Engineer: The target is a GatB/YqeY domain-containing protein from Candidatus Nomurabacteria.

Target sequence: MLHEQVKNGVKEAMLAKDAGLLKARRNILAAFTNELVAQKRKPIESLSDEEALKVIERMVKKAKKAIEMFKQGGRADLVAEEEAEIKIFESYLSR

Starting nanobody, numbered sequentially along the chain: DVQLQASGGGSVQAGGSLRLSCVASQNVSDFNSVGWYRQVPGSQRERVALILRGYIFYAGSVEGRFTISRDNAKNSIYLQMNNLKPEDSAVYYCRAEKDRSYWGQGTQVTVSS

Here is the predicted structure of the unmutated complex.
């Protein structure tokens, strides 16, 4: 299950001391929890794979909008950081 | 349990090349991610290269010089290291992630100027 893979992935990124992977996976997990709360479900529950994929798709869309704003603001450093994070999000969507 | 066996390290002059190999006891396609990390004594371990569900990431310091790959038929993960620099000297560890992290024993790379 994708939700549980992300939960385990946060722990594994922490143990590997992989800051970029940890940050991205924490952001995904937080978004999963927010989705459960928005549906009035317990935060300890798990989203279905279909629900989890939809959450990640929304995160990618929002992050792409942020990239455009950083480009217009001349923040190449923030663009690079956001692009790296989006690749991690998209890795959970790829076929 | 998964076992990883890393090899291919050695001593080389700056500008040289080495190819690291990591053989897994299970099908490498079964892992969510596979990668290479390195550590210099007294420093924190750093990610060098990662394949995550088909997406490839490199540390900025090695981009354009190192290439990660995998060969599912040989259950192997490779790191081709070209144009090596003294700052690339470290112990290199392969890692595979599935239900948990599995680490190879490390292989020393030493680059002399």
């Amino acid at each position: 299950m994708l939700h549980e893979q992300v939960k385990n992935g946060v722990k594994e990124a922490m143990l590997a001391k992989d800051a970029g992977l940890l940050k991205a996976r924490r952001n995904i997990l937080a978004a999963f929890t927010n989705e459960l709360v928005a549906q009035k479900r317990k935060p300890i529950e798990s989203l279905s794979d279909e629900e989890a994929l939809k959450v990640i798709e929304r995160m990618v869309k929002k992050a792409k909008k942020a990239i455009e704003m950083f480009k217009q603001g001349g923040r190449a450093d923030l663009v690079a950081e956001e692009e790296a994070e989006i690749k991690i999000f998209e890795s959970y969507l790829s076929r | 349990d998964v076992q990883l066996q890393a090899s291919g390290g050695g001593s080389v002059q700056a500008g040289g090349s080495l190819r690291l190999s990591c053989v897994a006891s299970q099908n490498v396609s079964d892992f969510n991610s596979v990668g290479w990390y390195r550590q210099v004594p007294g420093s924190q371990r750093e990610r060098v290269a990662l394949i995550l569900r088909g997406y490839i990431f490199y540390a900025g310091s090695v981009e354009g010089r190192f290439t990660i790959s995998r060969d599912n038929a040989k259950n192997s993960i490779y790191l081709q290291m070209n144009n090596l620099k003294p700052e690339d000297s470290a112990v290199y560890y392969c890692r595979a992630e599935k239900d948990r992290s599995y680490w190879g024993q490390g292989t020393q790379v030493t680059v002399s100027s």

Analyst: All structures and binding effects here are computed, not measured.

Engineer: What happens with L50P in the binder's CDR2 together with D99L in CDR3?

Analyst: The pair gives a predicted loss, so the starting design remains our reference for comparison. L50 only grazes target L21, and D99 lies at the fringe of target N8 and E12. The variant has no reliable docking position. Proline could distort the backbone, and leucine removes a charge near polar residues, but the two effects can't be separated.

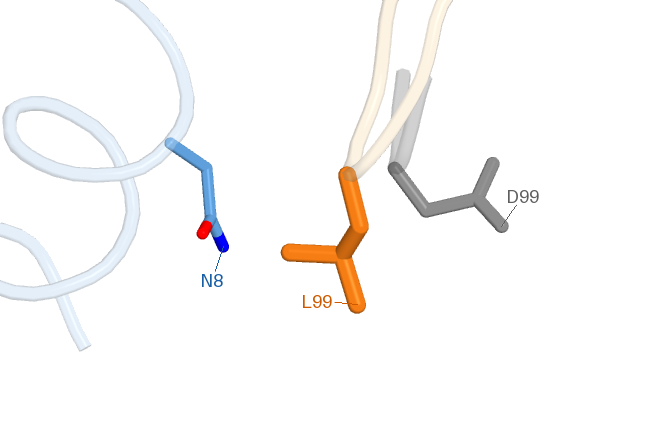
D99L is shown near target N8, with the old side chain gray, the new one orange and target residues blue. Here and below, any dashes link polar atoms that lie close in one sampled model; the text goes by what most predictions agree on, which may be fewer bonds.

Engineer: And S101R, also in CDR3?

Analyst: The modelled interaction gets much weaker. S101 hydrogen-bonds to target E12 through both backbone and side chain. Arginine might seem a natural partner for that glutamate, yet the variant cannot be placed with confidence. A long, charged side chain may be hard to accommodate against this helix.

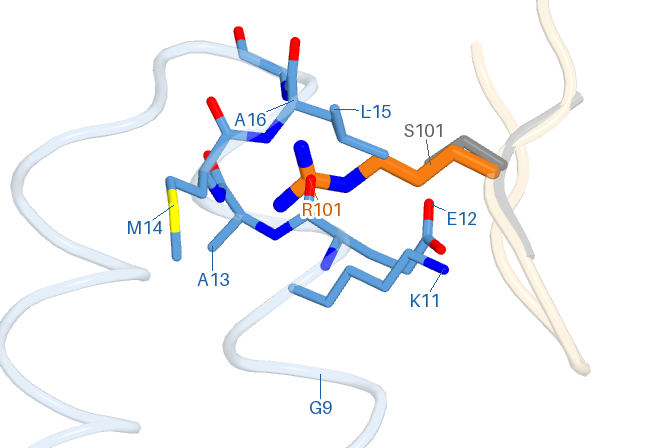
S101R is overlaid on the earlier design's pose, beside target residues including E12, L15 and A16.

Engineer: How does R95L in the binder's CDR3 fare?

Analyst: It brings a predicted gain and becomes the reference. The arginine rests against target A16, but also puts its positive charge near target R25. Leucine keeps no steady contact with the target, so the benefit probably comes from relieving that repulsion. Elsewhere, binder R53 gains a hydrogen bond to the backbone of target S91.

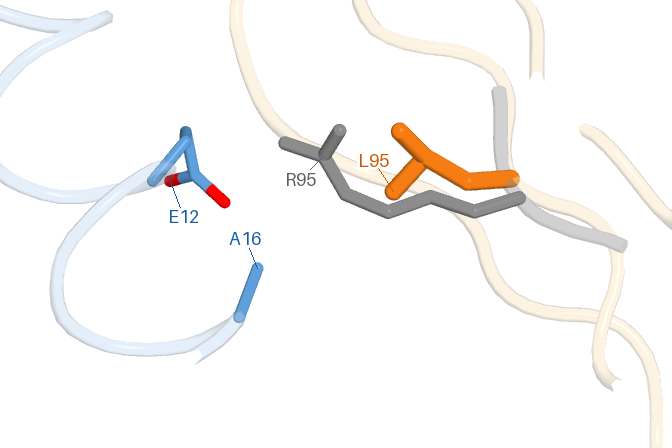
R95L is shown with target E12 and A16.

Engineer: What about L52F in CDR2, combined with D99L?

Analyst: That is a large predicted loss. In the reference, L52 leans on target S91 and D99 just brushes target N8. With both swapped, no dependable binding arrangement emerges. D99L has now appeared in both unfavorable pairs, but never alone, so its share is uncertain.

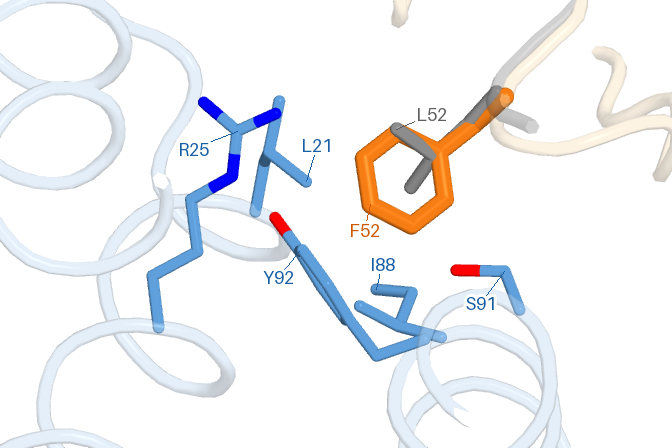
L52F is overlaid on the earlier design's pose, near target L21, R25, I88, S91 and Y92.

Engineer: Suppose CDR3 takes E97W.

Analyst: The modelled interaction weakens sharply. E97 lies against target E12 and forms a salt bridge with target R25. Tryptophan adds bulk and removes the negative charge, and the complex becomes uncertain. I infer that R25 favors an acidic partner, which would fit the benefit of removing a positive charge nearby.

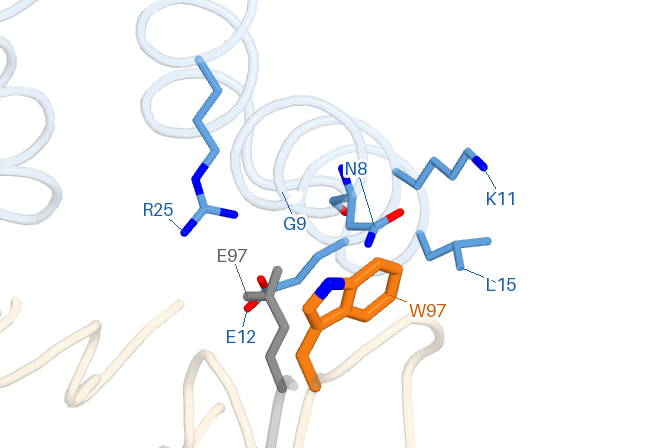
E97W is shown among target residues including N8, E12, L15 and R25.

Engineer: Back at binder position 101, what does S101L do?

Analyst: The modelled interaction gets stronger, and this variant is the new reference. Leucine gives up serine's side-chain hydrogen bond to target E12, but keeps the backbone one. It also extends the packing from E12 to target L15 and A16. That largely nonpolar patch seems to reward a hydrophobic side chain, where charged arginine was disfavored.

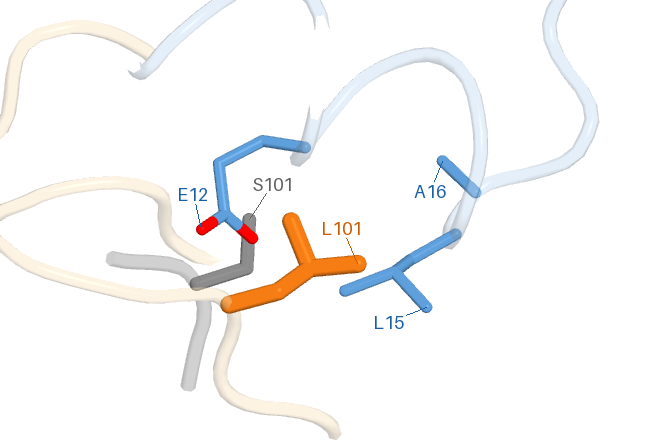
S101L is shown with target E12, L15 and A16.

Engineer: Does I56T in CDR2 change anything?

Analyst: The predicted binding is essentially unchanged, and the reference keeps isoleucine. Either residue hydrogen-bonds to target K87 through its own backbone, which probably explains why the side chain matters little here.

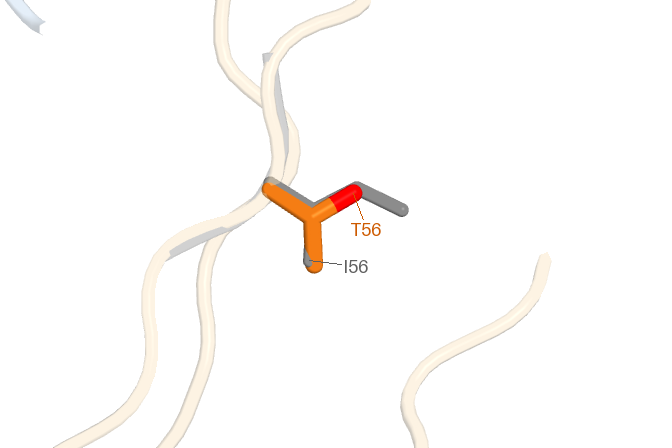
I56T is shown with no target residue close enough to be drawn.

Engineer: And its neighbor, with Y55N?

Analyst: A large predicted loss follows. Y55 lies across target K87, E90 and S91, and with asparagine the binder has no convincing placement. This particular design may depend on the ring's broad contact, though without a trustworthy structure that is tentative.

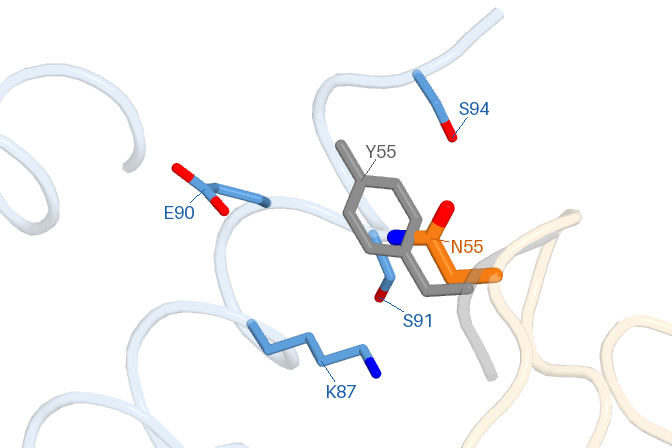
Y55N is shown with target K87, E90, S91 and S94.

Engineer: What comes of F57I in CDR2 plus E97A in CDR3?

Analyst: Together they make the modelled interaction far weaker. F57 covers target K87 and I88, whereas isoleucine reaches only I88. Alanine at 97 still touches target E12 but cannot form the salt bridge with R25. The binder's backbone hydrogen bonds from I56 to target K87 and from L101 to target E12 also vanish, as does R53's packing against target S91. New hydrogen bonds, from binder N32 and S33 to target E12 and from Y55 to target E90, apparently don't compensate. Either swap could be responsible.

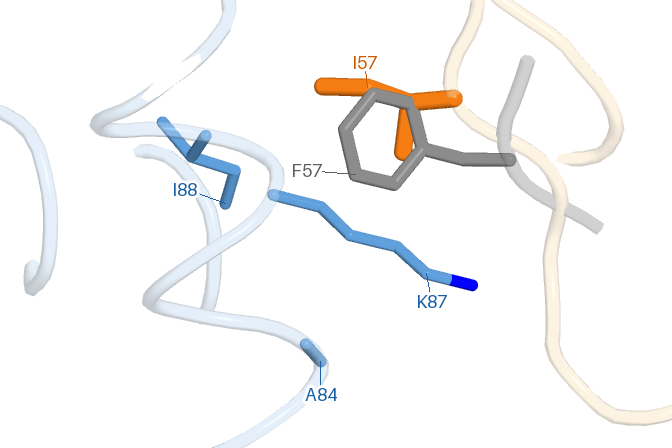
F57I is shown with target A84, K87 and I88.

Engineer: How about R53Y in CDR2 with L101F in CDR3?

Analyst: This pair yields a predicted gain, and both swaps enter the reference. Like the arginine, Y53 hydrogen-bonds to target Q5, lies against S91 and Y92, and bonds through its backbone to S94. It loses the hydrogen bond to the S91 backbone but adds packing against target R95. F101 keeps the backbone bond to target E12 and contact with E12 and A16, though not L15.

Around them, binder Q44 now touches target K17, Y55 reaches target S94, and R100 takes over from E97 in lying against target E12. Flat rings may suit both helix surfaces, but neither swap can be credited individually.

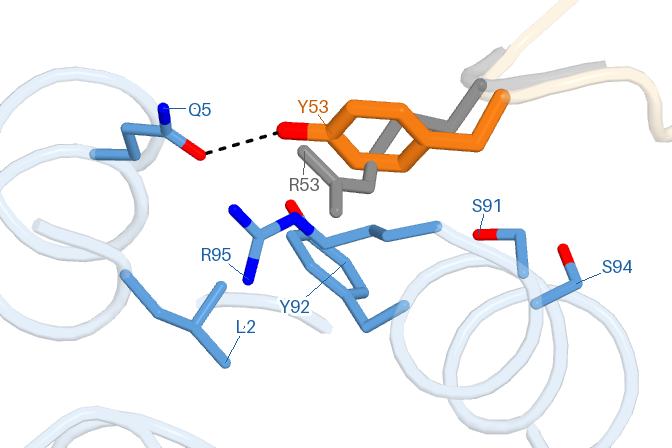
R53Y is shown with target residues including Q5, S91, Y92 and R95.

Engineer: What does L52F do by itself?

Analyst: It produces a predicted loss. Phenylalanine touches target I88 and Y92 as well as S91, which leucine already contacts. However, neighboring Y53 loses its backbone hydrogen bond to target S94. The larger ring may nudge the loop out of position, so broader contact need not mean a better fit.

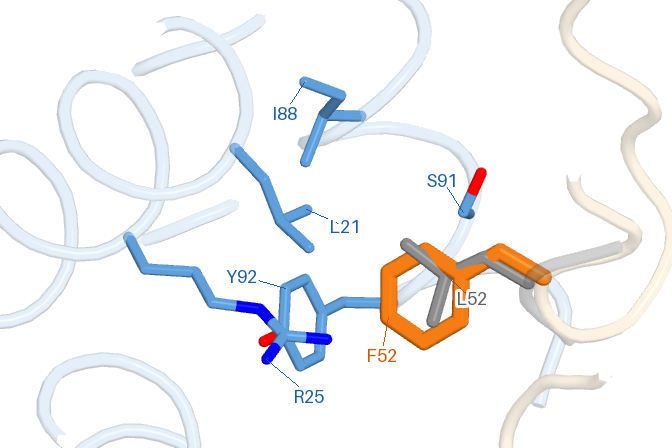
L52F is shown with target L21, R25, I88, S91 and Y92.

Engineer: And Y53G together with E97N?

Analyst: The modelled interaction is much weaker. Glycine removes the ring that meets target Q5, S91, Y92 and R95, while asparagine removes the charge that pairs with target R25. With both patches altered, the binder's position is unresolved, and I can't apportion the loss.

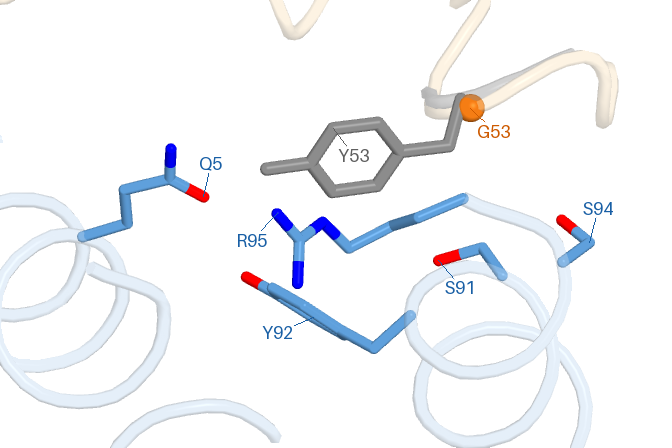
Y53G is overlaid on the earlier design's pose, beside target Q5, S91, Y92, S94 and R95.

Engineer: What if the binder carries Y55R?

Analyst: The predicted loss is large. Arginine forms a salt bridge with target E90 and still lies against E90 and S91, but gives up tyrosine's contacts with target K87 and S94. Losing contact with K87, or bringing another positive charge near it, may outweigh the new ion pair.

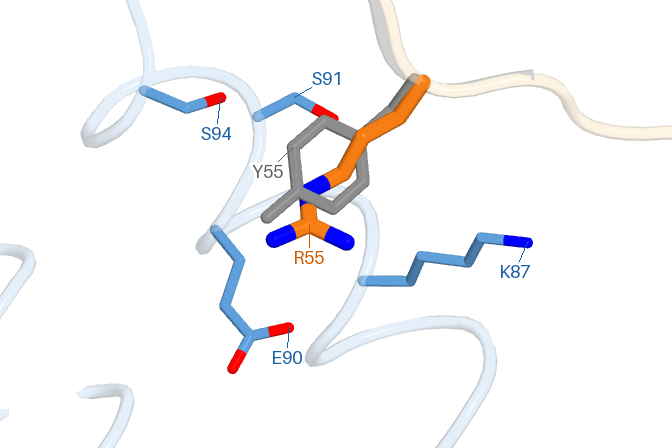
Y55R is shown with target K87, E90, S91 and S94.

Engineer: How does Y53G fare with E97 left in place?

Analyst: The modelled interaction gets weaker, though less severely than with the pair. Glycine keeps the backbone hydrogen bond to target S94, but the side-chain bond to Q5 and the packing against S91, Y92 and target R95 are gone. Binder N32 picks up contact with Q5, apparently too little to make up for them. The comparison suggests that Y53's side chain contributes, and that E97N added to the earlier loss.

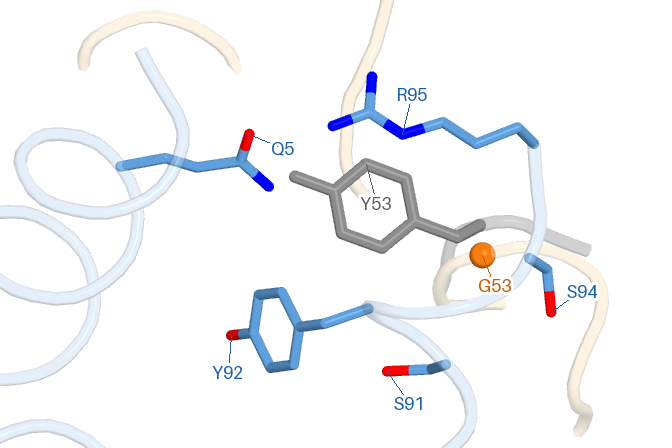
Y53G is shown with target Q5, S91, Y92, S94 and R95.

Engineer: What does Y55N do in the current reference?

Analyst: Here it gives a predicted gain and is carried forward. Asparagine drops tyrosine's contacts with target E90 and S94, stays against K87 and S91, and adds hydrogen bonds to the K87 backbone and to S91. Binder Y53 loses its backbone bond to S94, so that bond seems dispensable.

The same swap was strongly disfavored before R53Y and L101F arrived. Those changes may steady the binder enough for a short polar side chain to make its bonds, although the contacts don't establish this.

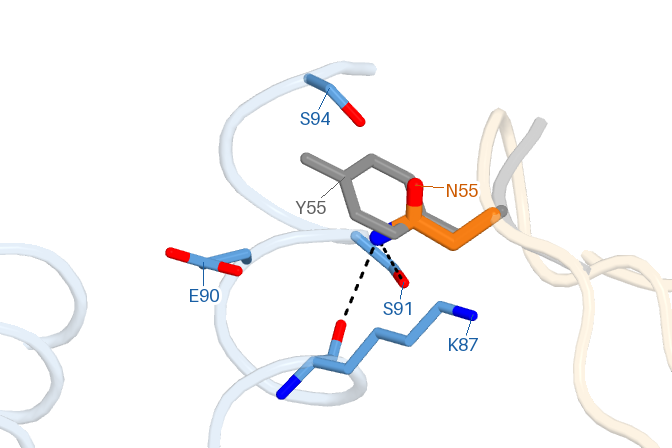
Y55N is shown with target K87, E90, S91 and S94.

Engineer: And L52F, now that N55 is nearby?

Analyst: The result is a predicted loss. Leucine already meets target S91 and Y92, and phenylalanine adds I88. Meanwhile, binder N55 loses its hydrogen bond to the target K87 backbone and its packing against S91. As before, the ring seems to gain contact at a neighbor's expense.

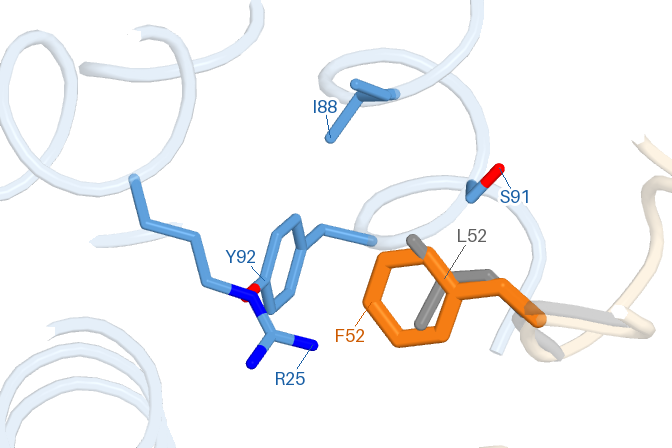
L52F is shown with target R25, I88, S91 and Y92.

Engineer: Which design comes out best overall?

Analyst: The one carrying R53Y, Y55N, R95L and S101F relative to the start. It shows a large predicted gain, and its modelled interface is confident.

Final sequence: DVQLQASGGGSVQAGGSLRLSCVASQNVSDFNSVGWYRQVPGSQRERVALILYGNIFYAGSVEGRFTISRDNAKNSIYLQMNNLKPEDSAVYYCLAEKDRFYWGQGTQVTVSS

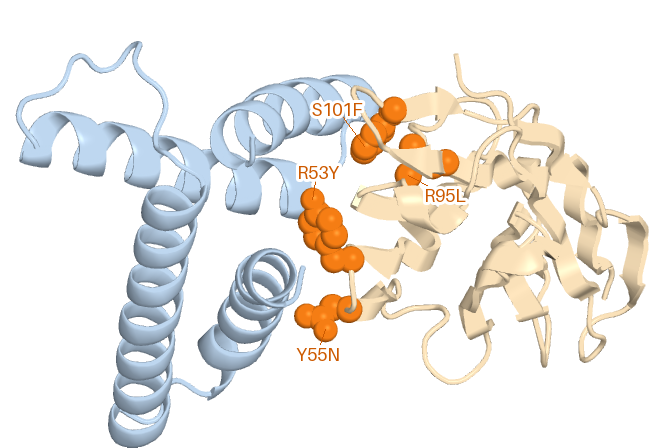
The whole final complex is shown with the target pale blue, the binder pale orange and the side chains that differ from the start as orange spheres.

Engineer: So what does this target want from a binder?

Analyst: The predictions favor a grip on two patches. At the target's K87 to R95 stretch, they favor leucine over phenylalanine at binder position 52, and a large side chain such as tyrosine at 53, which also reaches target Q5. Position 55 does best with hydrogen-bonding asparagine, but only in the design with Y53 and F101. Position 56 works through its backbone and tolerates threonine. F57 covers target K87 and I88, though its importance isn't isolated.

At the patch around target E12, A16 and R25, they favor acidic E97, neutral leucine at binder position 95, and a hydrophobic residue at 101 that retains the backbone bond to E12. Unvaried framework residues complete the interface, with Y37 and R47 at target D18, Q44 at K17 and W103 at A16.

The predictions argue against arginine at binder positions 55, 95 and 101, extra bulk at 52, glycine at 53, and giving up the negative charge that faces target R25.